Designing a minibinder for an OmpA-like domain

The target is an OmpA-like domain-containing protein from Alphaproteobacteria, possibly just one domain of it. All structures and outcomes here are computed, and none has been tested experimentally.

Target sequence: MDRRAIVDIIAERLEQILPCYSLGSRARWSDKCNSGLAVIEALQIEGHTDADGSAFNNMVLSTARANSTFAAMTDREPGLIDHLNFRNQPVISVAGYGEMRPVAPNDSPEDKATNRRMDLRIIMYVPRQTEEIERIREKLSAGLSGEQP

Starting binder: MITYSESIELKSGLLDELKEIQDSFPGFKIRVIFYKTEDSDFPPTPEIYIIIFPPDDEEEEEEEEE

The 66-residue binder lays its second strand along a target strand, with I48, I50 and I52 making backbone hydrogen bonds to target I122, L120 and M118. Its first helix rests against target R13, I17 and Y21. Each trial modifies the current lead, initially this design, and is compared with it. Replacements are always in the binder, and their partners are marked as the target's.

Problem 1. F25 packs on target I6 and I9, strand residue P46 grazes target M124, D56 pairs with target R65, and E59 has no steady partner. Going by predicted binding, would I regret ordering F25L + P46I + D56N + E59D?

Solution. No, predicted binding improves, and this becomes the current lead. The pose shifts, L25 keeps the same partners, and N56 loses the salt bridge. I46 packs on target M124 and V126 and bonds to the M124 backbone. Removing proline frees a backbone NH, which may extend the strand pairing, though no replacement is tested alone.

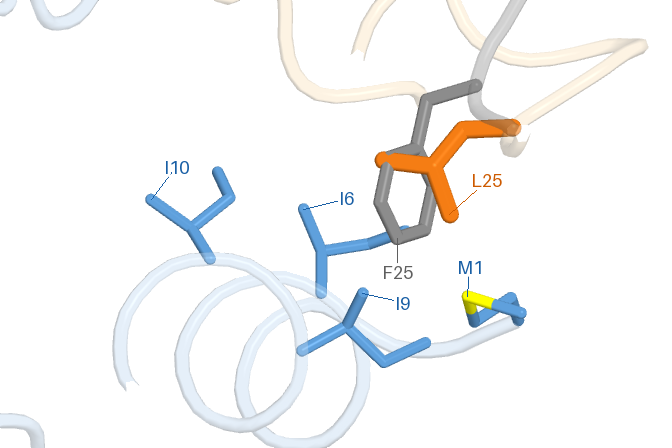
F25L near target I6, I9 and I10, with the old side chain gray, the new one orange and target residues blue. Throughout, dashed lines are the polar contacts of just the one model drawn; a bond that most other predictions lack is treated as absent in the text.

Problem 2. L18 packs on target I122 and I52 on target I10 and M118, while E20 and E47 form salt bridges with target R13 and R121. Is L18R + E20D + E47N + I52A likely to reinforce the interaction?

Solution. No, it is predicted to be severely undermined, with no reliable pose. Charging one hydrophobic contact, shrinking another and neutralizing an acid could all contribute.

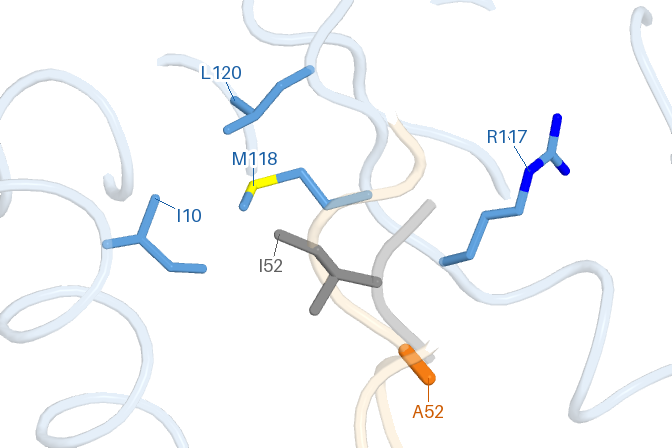
I52A, laid onto the earlier pose, near target I10, M118 and L120.

Problem 3. E17 touches target I17 and hydrogen-bonds to target Y21, L25 covers target I6 and I9, and E60 pairs with target R65. What happens to predicted affinity with E17D + L25K + E60S?

Solution. Predicted affinity falls, and the placement becomes uncertain. Lysine probably suits the hydrophobic patch poorly, while the shorter residues may miss their polar partners.

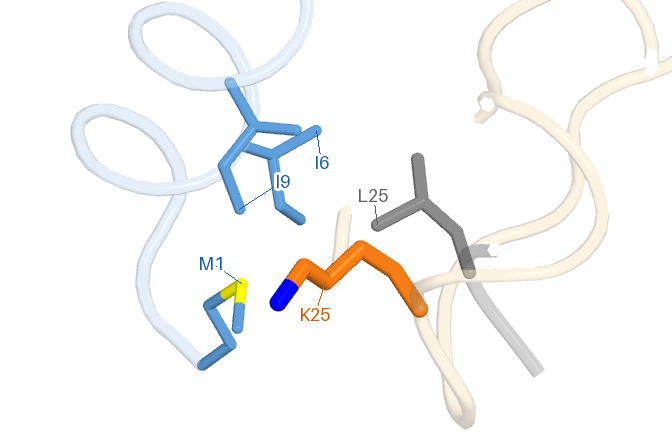
L25K beside target M1, I6 and I9.

Problem 4. Helix residue L10 now lacks a steady contact, Y49 packs on and hydrogen-bonds to target R121, and E60 pairs with target R65. Would the predictions make me regret L10M + Y49F + E60D?

Solution. Not really; predicted binding is about unchanged, and the lead stays. M10 reaches target G36 and I133, F49 keeps only the packing, and D60 loses its partner. The lost polar contacts may be dispensable, or offset by new packing.

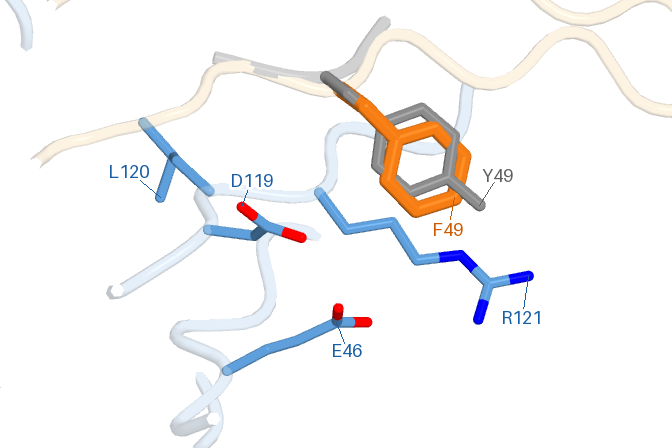
Y49F near target D119, L120 and R121.

Problem 5. I2 has no steady partner, E47 pairs with target R121, and strand residue I51 packs on target D119. Is I2V + E47R + I51T likely to strengthen the interaction?

Solution. No, it is expected to weaken, and no dependable pose emerges. An arginine facing target R121 plausibly turns attraction into repulsion.

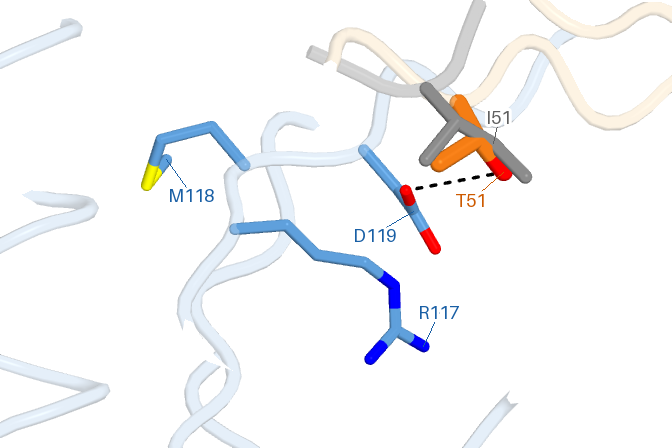
I51T near target R117, M118 and D119.

Problem 6. L14 packs on target Y21 and M124, E20 pairs with target R13, and E63 has no steady contact. How does modelled affinity respond to L14A + E20Y + E63D?

Solution. Modelled affinity falls sharply, without a trustworthy pose. The first helix probably loses both a hydrophobic anchor and a salt bridge.

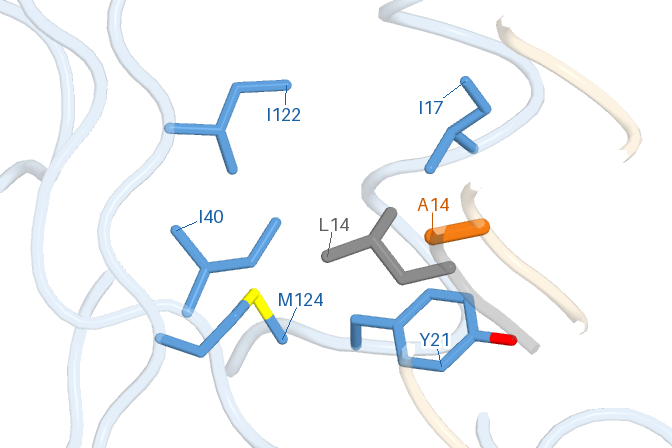
L14A among target I17, Y21, I40, I122 and M124.

Problem 7. E17 bonds to target Y21, L25 lies on target I6 and I9, and E47 pairs with target R121. Is E17A + L25H + E47K an order I'd regret, judging by the model?

Solution. Probably; predicted binding gets worse, and the pose is unresolved. Alanine cannot make the side-chain hydrogen bond, histidine is more polar than leucine, and lysine may repel target R121.

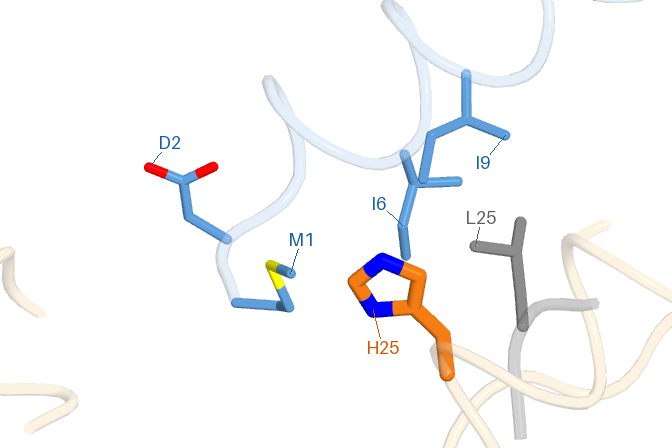
L25H beside target M1, I6 and I9.

Problem 8. In the first helix, E17 meets target I17 and Y21, and I21 packs on target R13. In the second, E60 pairs with target R65 and E61 has no steady partner. Is E17P + I21F + E60Y + E61M likely to reinforce the interaction?

Solution. No, the model suggests it is undermined and gives no reliable placement. Proline inside a helix is one suspect, since it interrupts backbone hydrogen bonding.

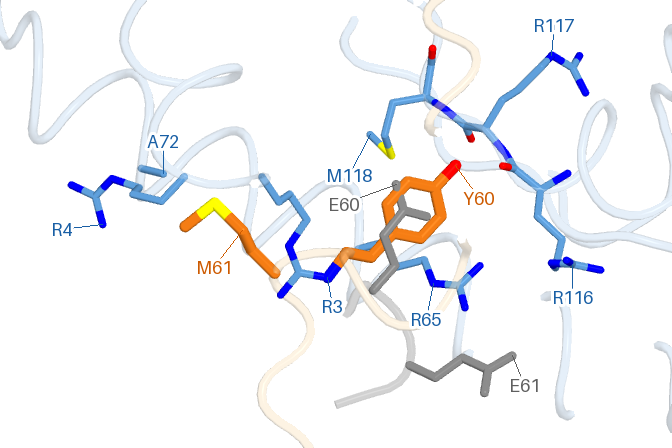
E60Y and E61M near target R3, R65, R116 and R117.

Problem 9. Helix residue G13 and strand residues P44 and P54 only brush target Y21, V126 and R116, respectively. What happens to computed affinity with G13Q + P44M + P54L?

Solution. Computed affinity rises, giving a new lead with a shifted pose. Q13 hydrogen-bonds to the backbone of target loop residues K32, C33 and S35. L54 bonds to the target R116 backbone and packs on target R3, R65 and R116 through M118. M44 has no steady contact, and I46 loses its bond to target M124. The gain may come from a side chain where glycine had none and a backbone freed of proline.

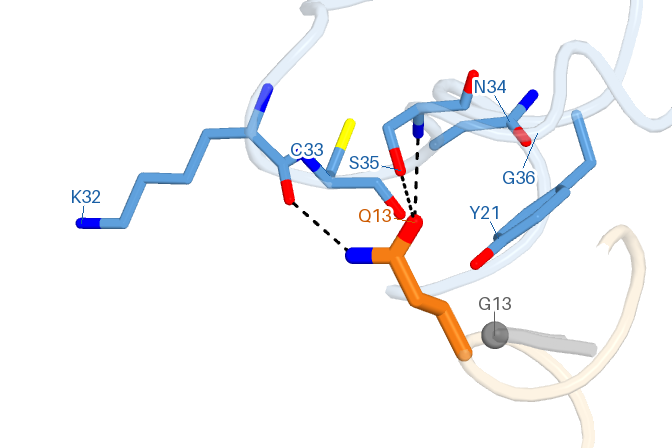
G13Q beside target Y21 and the loop from K32 to G36.

Problem 10. L10 now rests on target G36, and strand residue F53 on target T114. Would I regret L10M + F53P, as far as predicted binding goes?

Solution. Probably; predicted binding worsens. M10 adds target P127 and I133, but P53 only skims target R116 and R117, and binder S40 loses its hydrogen bond to target P127. Proline may fit the pairing strand poorly, though methionine could share the blame.

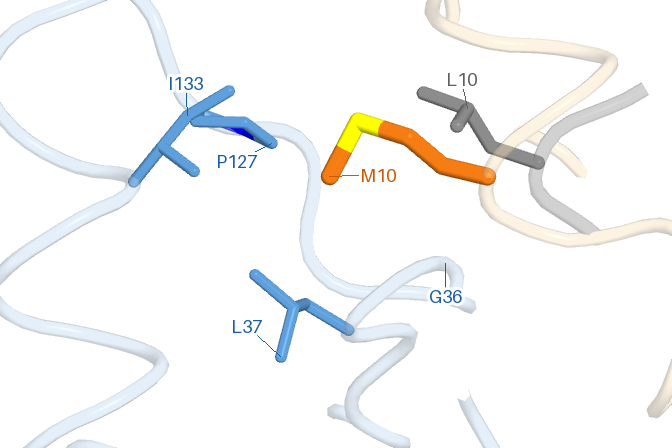
L10M near target G36, P127 and I133.

Problem 11. L10 touches target G36, while terminal E66 has no steady partner. Is L10M + E66Q likely to strengthen the interaction?

Solution. No, it is predicted to weaken. Q66 stays unengaged and M10 reaches target P127, while binder T37, S40 and D41 lose contacts with target V126 through R128. In this pose, methionine may displace that binder loop.

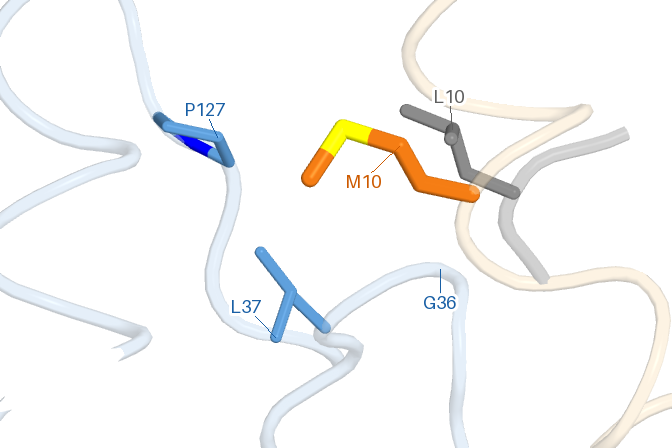
L10M near target G36, L37 and P127.

Problem 12. R31, in the first strand, grazes target V103, and I52 packs on target I10, M118 and L120. What happens to predicted affinity with R31E + I52A?

Solution. Predicted affinity drops steeply. E31 makes no steady contact, and A52 keeps its backbone bond to target M118 but loses the packing. Strand pairing seems to need hydrophobic bulk behind it, although the charge reversal may also matter.

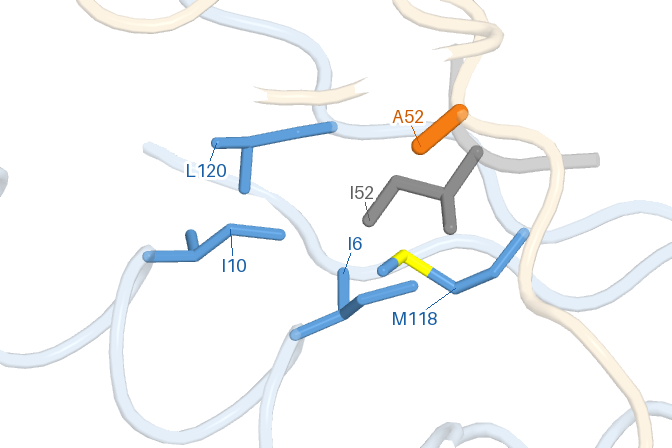
I52A among target I6, I10, M118 and L120.

Problem 13. Loop residues M1 and P55 have no steady contacts, and K11 packs on target M124. Would the model give me cause to regret M1H + K11N + P55Y?

Solution. No, modelled binding improves, and this takes over as the lead. H1 stays free and N11 barely reaches the target. Y55 packs on target R3, R65 and R116 through M118 and bonds to the R116 backbone. It takes over contacts from L54, while F53 moves onto target R3 and I6. An aromatic ring suits arginine-rich surroundings, which may explain the gain.

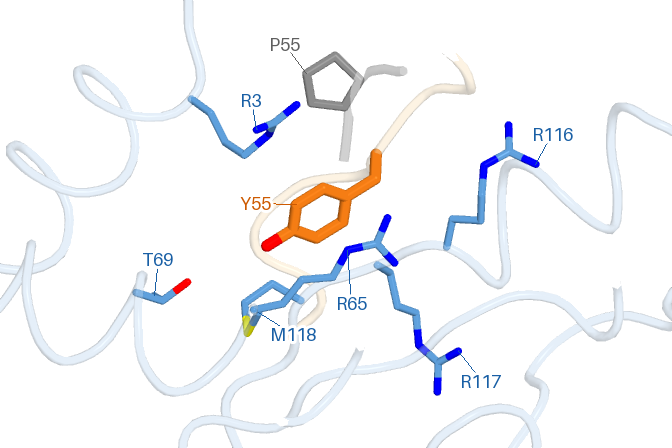
P55Y among target R3, R65, R116, R117 and M118.

Problem 14. Neither I2, at the binder's start, nor E61, in its second helix, has a steady partner. Is I2V + E61D likely to reinforce the interaction?

Solution. Yes, it is predicted to be reinforced, and both are carried forward. V2 grazes target T130 and D61 stays free, while N11 and L14 gain packing on target M124 and I40. These small contact changes do not clearly explain the result.

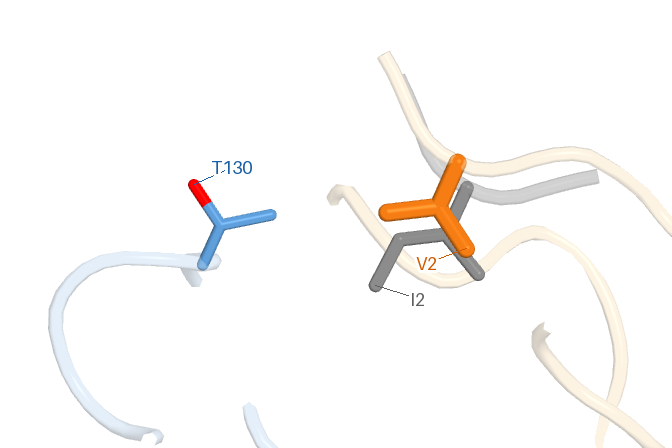
I2V beside target T130.

Problem 15. L10 rests on target G36, D23 has no steady contact, and F28, in the first strand, packs on target I10. How does expected affinity change with L10M + D23K + F28Q?

Solution. Expected affinity falls a long way. K23 is unengaged, Q28 touches target I6 instead, and M10 again reaches target P127 as S40 loses its bond there. E20 also loses target R13. Trading an aromatic ring for a polar group probably weakens the hydrophobic contact, but the effects cannot be separated.

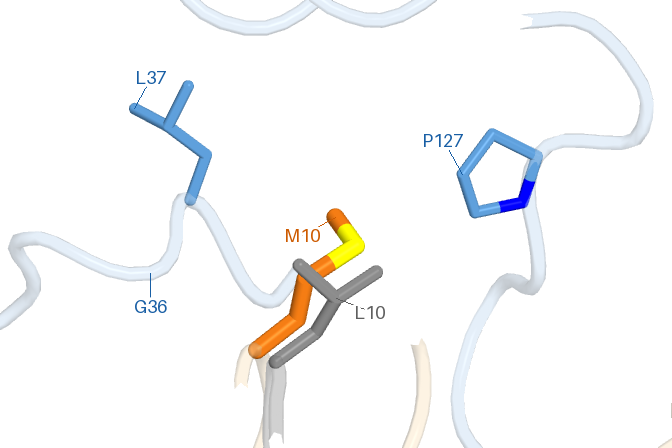
L10M alongside target G36, L37 and P127.

Problem 16. L18 packs on target I122, I46 brushes target M124, and E47 and Y49 both engage target R121. On predicted binding, would I regret L18P + I46F + E47N + Y49K?

Solution. Probably; predicted binding gets much worse, with no credible pose. Proline may distort the helix, while target R121 would lose an acidic partner and gain a positive neighbor.

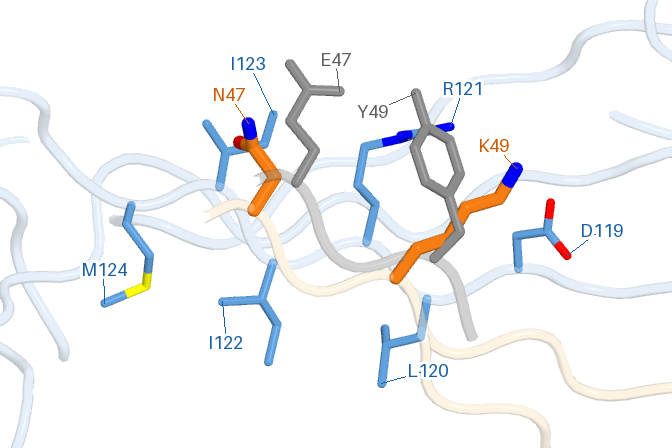
Y49K and E47N along target D119 through M124.

Problem 17. L14 packs on target Y21, I40 and M124, E47 pairs with target R121, I51 touches target R117, and E58 has no steady partner. Is L14Y + E47M + I51V + E58W likely to strengthen the interaction?

Solution. No, it is predicted to be greatly weakened, and the placement is uncertain. Tyrosine may crowd a site that fits leucine, and methionine cannot form the salt bridge.

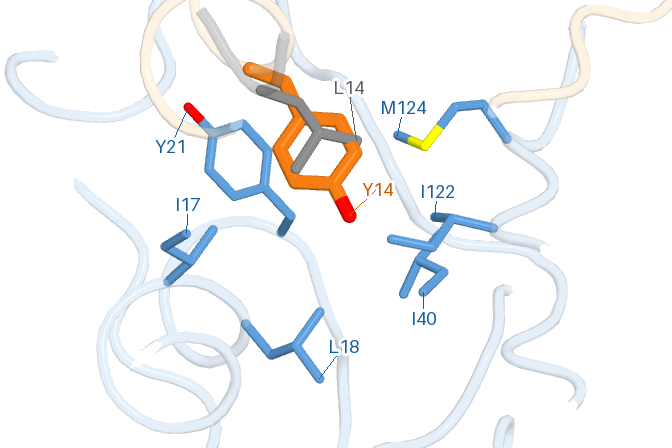
L14Y among target I17, Y21, I40, I122 and M124.

The best design comes from trial 14 and carries the replacements of trials 1, 9, 13 and 14. It has a confidently modelled interface and is predicted to bind far better than the start.

Final binder: HVTYSESIELNSQLLDELKEIQDSLPGFKIRVIFYKTEDSDFPMTIEIYIIIFLYNDEDEDEEEEE

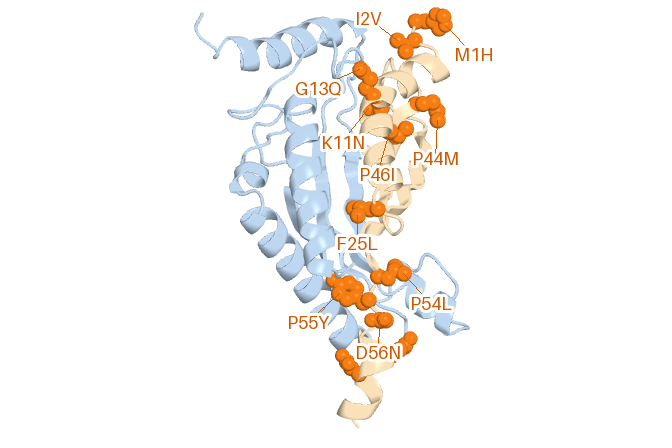
The final complex, with the target pale blue, the binder pale orange and side chains that differ from the start as orange spheres.

The predictions favor a binder strand paired with target R116 through I122, with hydrophobic I48, I50, I52 and F53 and an aromatic Y55 among the target's arginines. They favor leucine at binder 14, 18 and 25 and phenylalanine at 28 to cover hydrophobic target surface. The favored polar contacts are Q13 with the target's K32 to S35 loop, E17 and E20 with target R13, and E47 with target R121.

Since every trial combines replacements, these preferences are inferences. The predictions argue against shrinking L14 or I52, putting polar groups at binder 25 or 28, placing positive charge opposite target R121, adding proline to the first helix or pairing strand, and using methionine at binder 10 in the later pose.